Biochemist: The target is TsaE, a tRNA threonylcarbamoyladenosine biosynthesis protein from Clostridia: MSEVTRFMTHGQEETIALASAVAQMLAPGDTVLLHGDLGAGKSVFARGLGRGLGVTGAMPSPTFVLLIPHEGRVPFYHYDLYRISDPDEFEQAGLDEFIGGDGVAAVEWPEMADLDVEPALTVTIERTDDDDAARVISIVNAGVKGYNPEALSRWRTEA

Our starting design is a 64-residue minibinder: RIIFYVQLLHNEEKFEEYYAQIREEAARAGEALREDYEELLEVLEVYRSFPRARRRRAEEERRR

The predicted pose of the binder on its target:
């Protein structure tokens, strides 16, 4: 039974800071699965992951091309599967080539491909009714050995 | 289909041919399409900068 750890951020900069701290815990072969509604902050979190892995160049949106590889201290593969029309397209297109390999993958909209991989962190980002800038970020760990939620305590919440 | 862009990571000649084509199209594009071409070219620049050694194994083995 996997434990859920919950965090709260206020604004994009704080979400980037949390994601950058999570990135310090990741190693080659690890995947981050990003869930949340349109506009919830998945792309902000993904950019924070890339920055935390040492990506210094441009990080344009992968929505149109589905996958953009970046070089950080290890490769960082930024996927956005929003445009996938069914799960079979992912495998038939060979998009799974870079998952579980030499770098870290961050996957926005993984449910579009029914993507079920390990080791992975499943990150869910939700808005709140009270504060437009606030996000509740829930993380479930499935086999990422370096994940240490104690190091994220300053963002920890009970919500 | 989406297969095309992944294939560009594995084929440098195909990538450079496509990149040159997109640059030519962008130079001829009207105002309505300028931002779309700028976004695509930015993505292709990131592709271009990604180390080739990481993409090459299957292609080079087939050539031998």
């Amino acid at each position: 039974m996997s434990e859920v750890t919950r965090f709260m951020t206020h604004g994009q900069e704080e979400t980037i800071a949390l994601a950058s701290a999570v990135a310090q815990m990741l190693a080659p072969g690890d995947t981050v699965l990003l869930h949340g509604d349109l506009g919830a902050g998945k792309s902000v979190f993904a950019r924070g992951l890339g920055r935390g892995l040492g990506v210094t160049g441009a990080m344009p949106s992968p929505t149109f091309v589905l996958l953009i590889p970046h070089e950080g201290r290890v490769p960082f593969y930024h996927y956005d599967l929003y445009r996938i029309s069914d799960p079979d397209e992912f495998e038939q297109a060979g998009l799974d080539e870079f998952i579980g390999g030499d770098g870290v993958a961050a996957v926005e909209w993984p449910e579009m491909a029914d993507l079920d991989v390990e080791p992975a962190l499943t990150v869910t980002i939700e808005r709140t009714d009270d504060d437009d800038a606030a996000r509740v970020i829930s993380i479930v760990n499935a086999g990422v050995k370096g994940y240490n939620p104690e190091a994220l305590s300053r963002w920890r919440t009970e919500a | 289909r989406i297969i095309f862009y992944v294939q560009l990571l594995h084929n440098e000649e195909k990538f450079e041919e496509y990149y040159a084509q997109i640059r030519e199209e962008a130079a001829r594009a009207g105002e309505a399409l300028r931002e779309d071409y700028e976004e695509l070219l930015e993505v292709l620049e990131v592709y271009r900068s990604f180390p080739r050694a990481r993409r090459r194994r299957a292609e080079e083995e087939r050539r031998r």

Where do they meet?

Structural biologist: The binder's first and third helices cover the target's loop around Pro60 and Phe64, the strand from Leu67 to Glu71, and a helical stretch from Glu89 to Phe98. All structures and binding effects here are computed, not measured.

Biochemist: With the starting design as the current lead, take binder His10, which hydrogen-bonds to target Glu97. Does His10Arg help or hurt?

Structural biologist: It is predicted to hurt. Arginine forms a salt bridge with Glu97, so the contacts alone don't explain the setback.

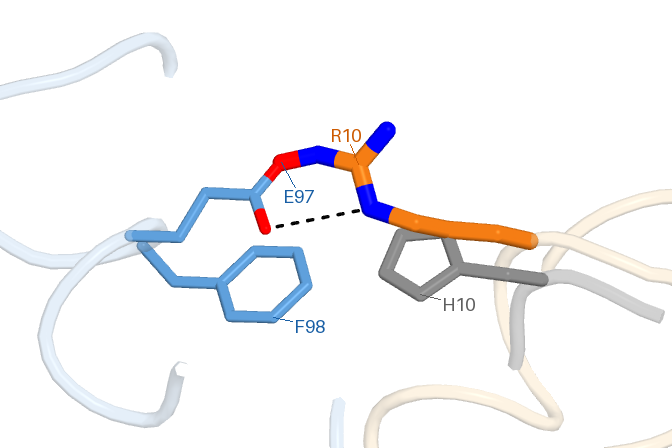
His10Arg beside target Glu97 and Phe98, with the old side chain gray, the new one orange and target residues blue. Only one of the repeated predictions is pictured each time, with dashes for its possible hydrogen bonds; only those that persist from model to model count as bonds in the text.

Biochemist: Binder Arg54 makes salt bridges with target Glu71 and Asp102 and rests against Pro75. Is Arg54Pro stronger, weaker or unchanged?

Structural biologist: Much weaker in the prediction, with no reliable placement on the target. Proline removes the charge and probably disrupts the third helix.

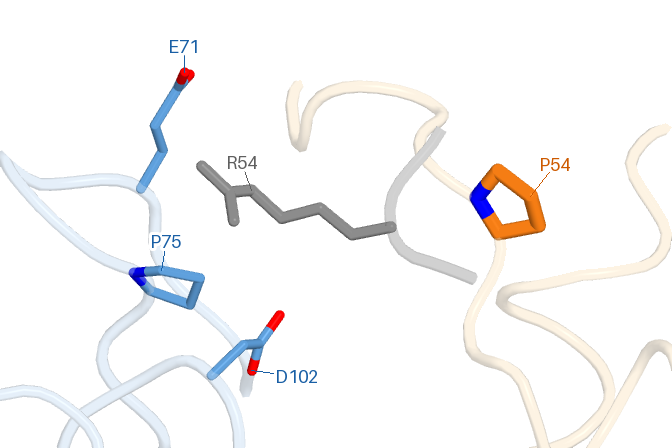
Arg54Pro with target Glu71, Pro75 and Asp102.

Biochemist: Might Arg54Met, replacing that same salt-bridging arginine, be expected to bind more poorly?

Structural biologist: Yes, far more poorly, and its position is uncertain. Methionine suits helices, which suggests the lost positive charge matters beside this acidic patch.

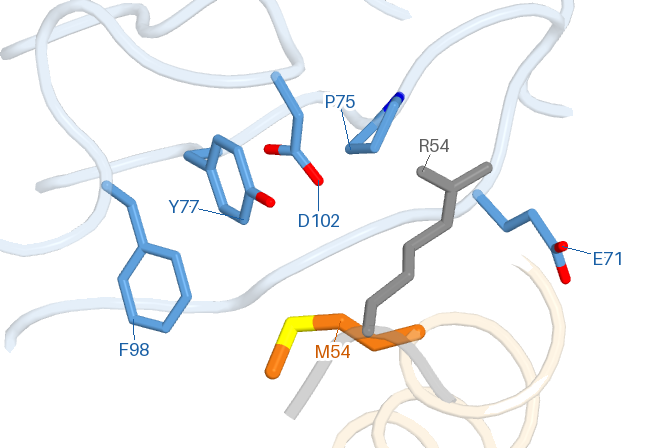
Arg54Met with target Glu71, Pro75, Tyr77, Phe98 and Asp102.

Biochemist: Binder Tyr5 touches target Phe64 and Val65. Binder Tyr47 hydrogen-bonds to the target's Leu67 backbone and contacts Ile68 and Pro69. Which binds more tightly, Tyr5Ser+Tyr47Ile or the current lead?

Structural biologist: The current lead, by prediction. The candidate has no dependable binding mode. Both rings disappear, and isoleucine cannot make that hydrogen bond, but I can't separate the replacements' effects.

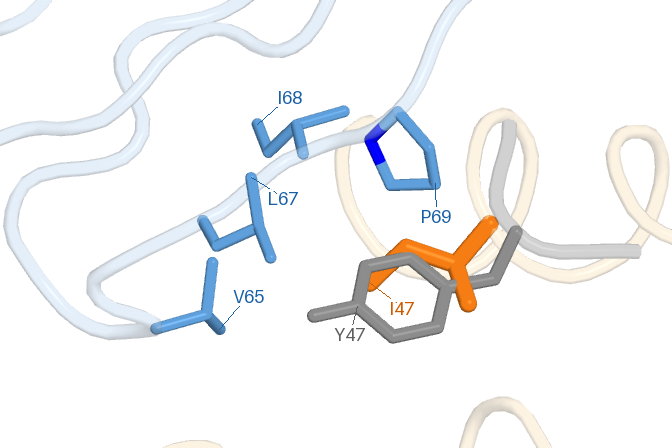
Tyr47Ile with target Val65, Leu67, Ile68 and Pro69.

Biochemist: Binder Val46 sits against target Pro60 and Ile68. What does Val46Trp do to binding strength?

Structural biologist: Predicted strength falls sharply, and no convincing complex emerges. Tryptophan is probably too bulky for the space valine fills.

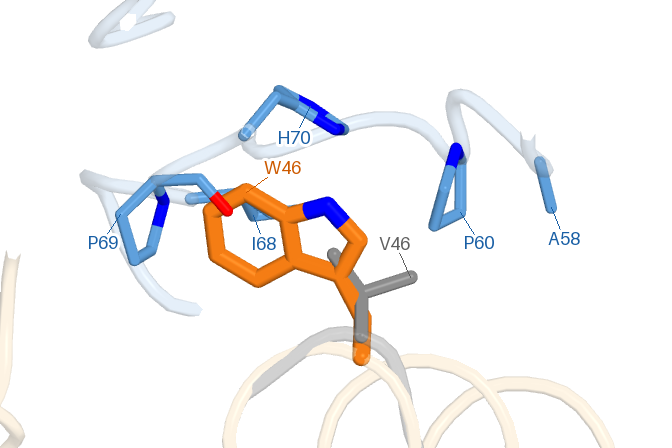
Val46Trp, laid onto the earlier design's pose, with target Ala58, Pro60, Ile68, Pro69 and His70.

Biochemist: Binder Phe50 nestles among target Pro69, His70, Pro75 and Tyr77, while Tyr5 covers Phe64 and Val65. Is Tyr5Met+Phe50Trp affinity-enhancing, affinity-reducing or neutral?

Structural biologist: Affinity-reducing, as modelled, with the docking unresolved. Tryptophan may crowd that pocket, or methionine may be a poor substitute for a flat ring.

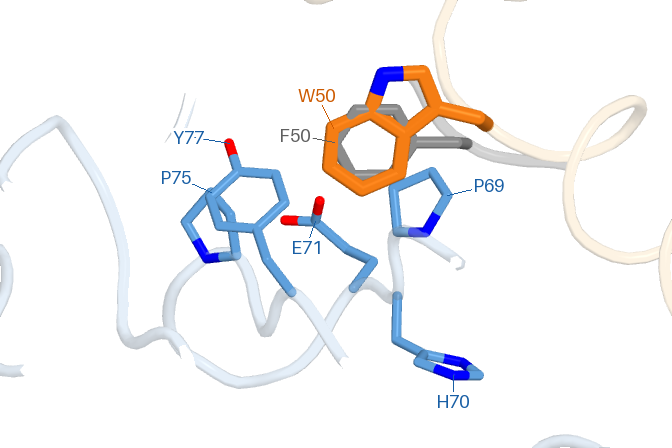
Phe50Trp with target Pro69, His70, Glu71, Pro75 and Tyr77.

Biochemist: Binder Val43 meets target Pro60, Val65 and Ile68, and Arg54 still has its salt bridges. Does Val43Ile+Arg54Gln help or hurt?

Structural biologist: The prediction says it hurts. Ile43 keeps valine's partners, while Gln54 makes no lasting contact. Given the other replacements at 54, I suspect the missing charge.

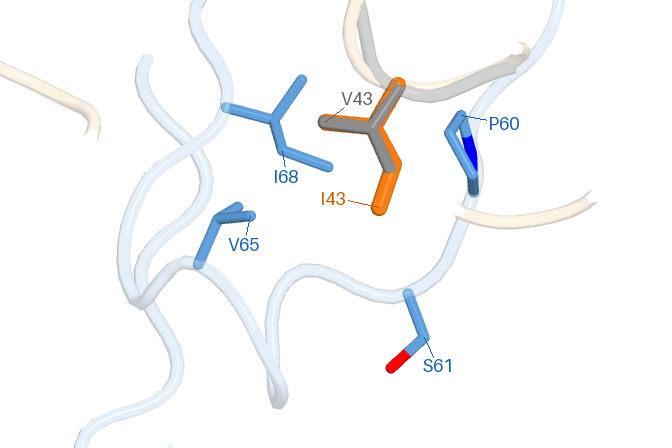
Val43Ile with target Pro60, Ser61, Val65 and Ile68.

Biochemist: Binder Arg1, at the chain's tip, has no consistent target contact. Is Arg1Asn stronger, weaker or unchanged?

Structural biologist: Predicted stronger, so it becomes the current lead. Asn1 doesn't engage the target either, and Arg54 loses its bridge to Asp102, so contacts don't account for the gain. Asparagine often caps a helix's start, which might help here.

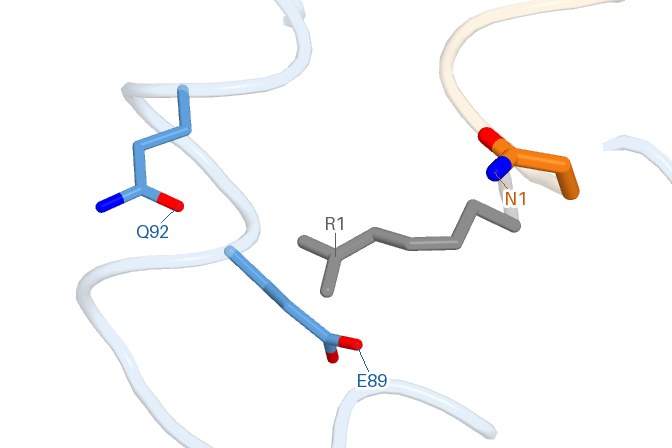
Arg1Asn with target Glu89 and Gln92.

Biochemist: Binder Ile2 now touches target Leu66, Ile3 touches Ala93, and Glu42 touches Ala58 and Pro60. Might Ile2Pro+Ile3Thr+Glu42Ser bind more poorly?

Structural biologist: No, it should bind better, and all three replacements are carried forward. Pro2 contacts both Leu66 and Ala93, Thr3 only grazes Gln92 and Ala93, and Ser42 keeps Pro60. Binder Phe50 also reaches target Glu71. Proline suits a helix's first turn and may steady it, though no replacement earns individual credit.

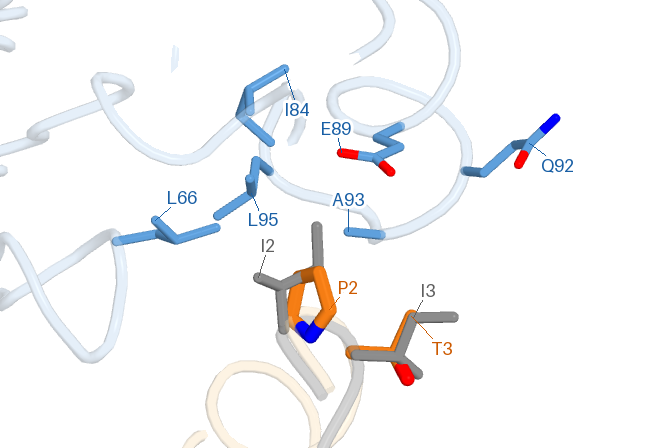
Ile2Pro+Ile3Thr with target Leu66, Ile84, Glu89, Gln92, Ala93 and Leu95.

Biochemist: Binder Asn1 is free of the target, Tyr5 lies against Phe64 and Val65, and Pro51 just brushes Glu71. Which binds more tightly, Asn1Leu+Tyr5Gly+Pro51His or the current lead?

Structural biologist: The current lead is expected to. None of the new residues holds the target, and the binder shifts: its Val6 gains Gly94 and Phe98, its Ala53 gains Glu71, and its Pro2 leaves Ala93. Losing the tyrosine ring is one plausible cause.

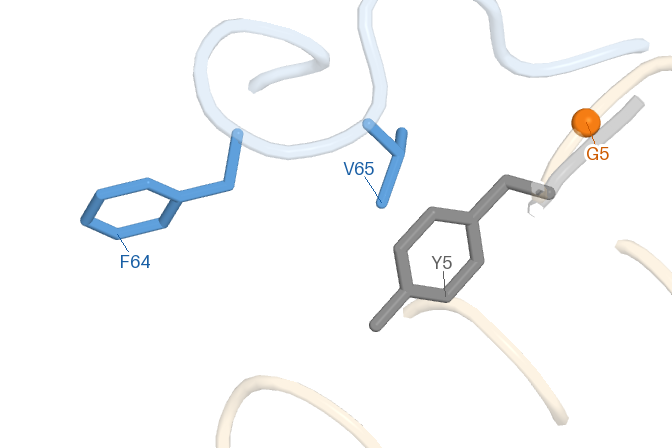
Tyr5Gly with target Phe64 and Val65.

Biochemist: Binder Leu9 contacts target Pro69 and Phe98, and Tyr5 retains Phe64 and Val65. How does Tyr5Gly+Leu9Ala affect binding strength?

Structural biologist: Computed strength drops steeply, and the binder can't be placed with confidence. Together they probably strip too much hydrophobic surface from the first helix, which glycine may also loosen.

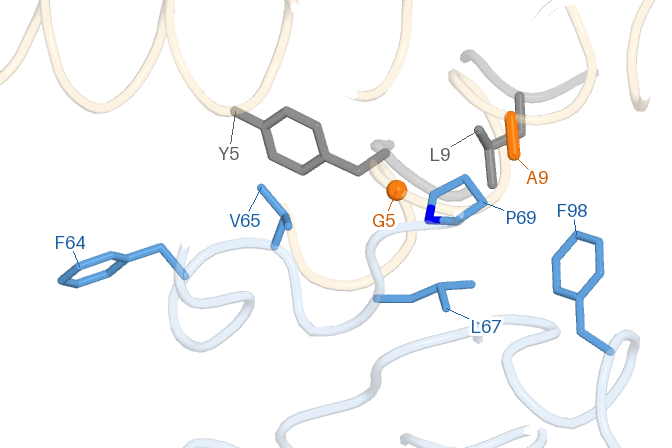
Tyr5Gly+Leu9Ala with target Phe64, Val65, Leu67, Pro69 and Phe98.

Biochemist: Take Leu9 again, against Pro69 and Phe98, along with Val43, against Pro60, Val65 and Ile68. How would you classify Leu9Ile+Val43Ile?

Structural biologist: Affinity-enhancing in the prediction, making it the current lead. Ile9 adds target Leu67, and Ile43 keeps the same partners. Binder Val6 gains Gly94, and His10 gains Phe98. These modest changes of shape probably fit the hydrophobic surface more snugly, though either could be responsible.

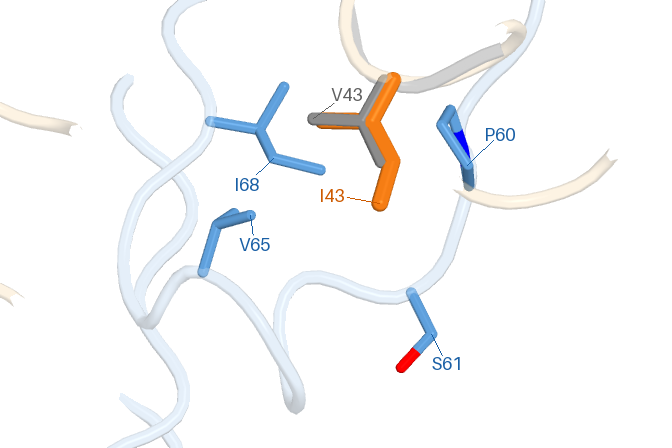
Val43Ile with target Pro60, Ser61, Val65 and Ile68.

Biochemist: Binder Asn1 still has no steady partner on the target. Does Asn1Leu alone help or hurt?

Structural biologist: It hurts predicted binding. Leu1 finds no partner either, while binder Val6 loses target Gly94 and binder Leu40 loses Phe64. The effect looks indirect, consistent with asparagine capping the helix better than leucine or arginine.

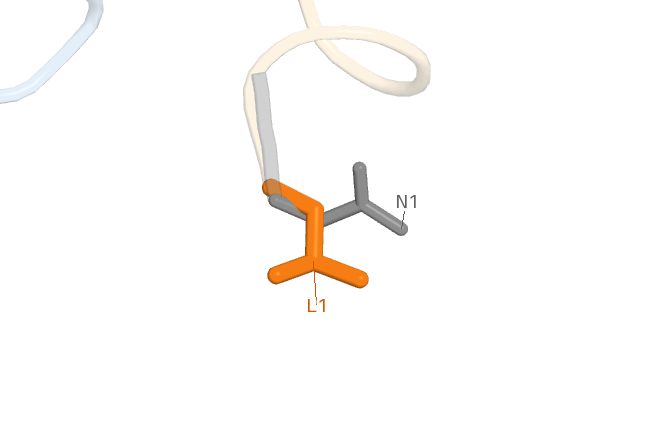
Asn1Leu, with no target residue close enough to be drawn.

Biochemist: Binder Phe50 occupies its pocket of Pro69, His70, Pro75 and Tyr77, and binder Arg62 now makes a salt bridge with target Glu97. Is Phe50Leu+Arg62Leu stronger, weaker or unchanged?

Structural biologist: Far weaker, as computed. Leu50 retains only Pro69, and Leu62 lets go of the target. Binder Val6 and Ile9 also lose Gly94 and Leu67, respectively. An underfilled pocket and a broken salt bridge could both contribute.

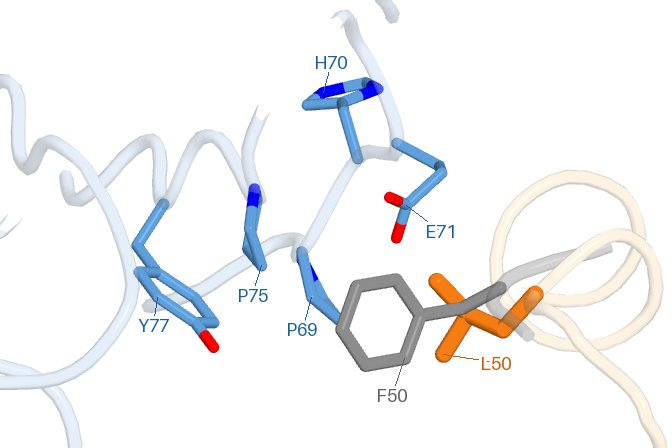
Phe50Leu with target Pro69, His70, Glu71, Pro75 and Tyr77.

Biochemist: Binder Pro51, within the third helix, lies against target Glu71. Might Pro51Lys bind more poorly?

Structural biologist: No, better binding is expected, and it becomes the current lead. Lys51 itself makes no steady contact, but binder Ala53 reaches Glu71, and binder Arg57 forms a salt bridge with Glu71 and touches Pro75. Ile9 loses Leu67, and Leu40 loses Phe64. Removing proline may let the helix settle differently against the acidic patch.

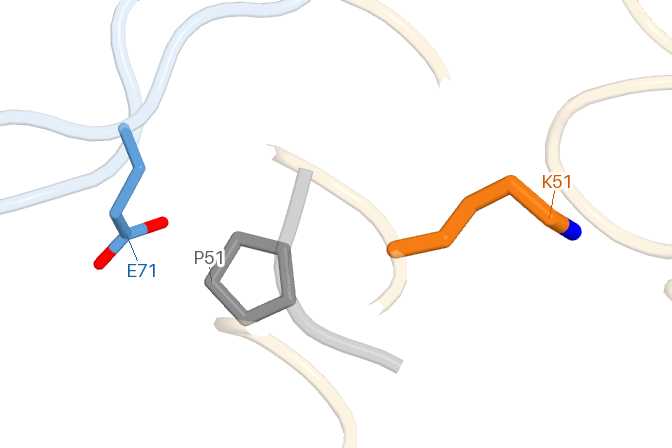
Pro51Lys with target Glu71.

Biochemist: Binder Pro2 contacts target Leu66 and Ala93, Thr3 skims Gln92 and Ala93, and His10 hydrogen-bonds to Glu97 and leans on Phe98. Which binds more tightly, Pro2Phe+Thr3Leu+His10Arg or the current lead?

Structural biologist: The prediction favors the current lead. Phe2 touches Leu66 and Ile84, Leu3 touches Ala93, and Ile9 regains Leu67. Arg10 makes a salt bridge with Glu97 and hydrogen-bonds to the Gly94 backbone, but leaves Phe98. His10Arg also fared worse alone, so it may contribute despite those attractive contacts.

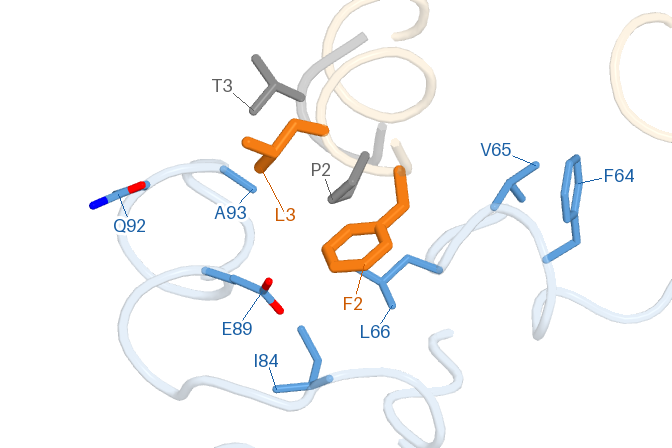
Pro2Phe+Thr3Leu with target Phe64, Val65, Leu66, Ile84, Glu89, Gln92 and Ala93.

Biochemist: Which design comes out best overall?

Structural biologist: The one carrying Arg1Asn+Ile2Pro+Ile3Thr+Leu9Ile+Glu42Ser+Val43Ile+Pro51Lys. It is predicted to bind far better than the start, with a confidently modelled interface. Its sequence is: NPTFYVQLIHNEEKFEEYYAQIREEAARAGEALREDYEELLSILEVYRSFKRARRRRAEEERRR

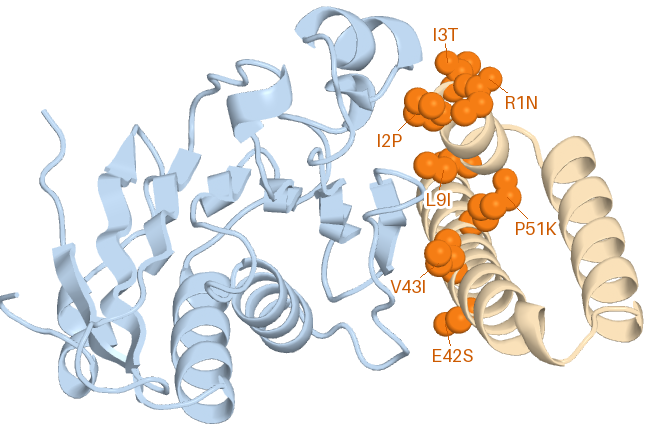
The whole final complex, with the target pale blue, the binder pale orange and side chains that differ from the start as orange spheres.

Biochemist: So what does this target want from a binder?

Structural biologist: The predictions favor well-fitted hydrophobic side chains bordered by polar contacts. On the binder's first helix, that means Pro2 against target Leu66 and Ala93, Tyr5 over Phe64 and Val65, Val6 against Leu95, Ile9 against Pro69 and Phe98, and His10 bonded to Glu97. Asparagine is preferred just ahead of that helix.

On the third helix, they favor Ile43 and a compact Val46 against target Pro60 and Ile68, Tyr47 bonded to the Leu67 backbone, and Phe50 in the pocket by Pro75 and Tyr77. An arginine should face target Glu71 and Asp102: Arg54 at the start, Arg57 in the final design.

They disfavor uncharged replacements for Arg54 while it holds that patch, tryptophan at 46, arginine at 10, leucine at 1 and proline at 51. Replacing Tyr5, Tyr47 or Phe50 also looks risky, although each was changed only alongside other residues.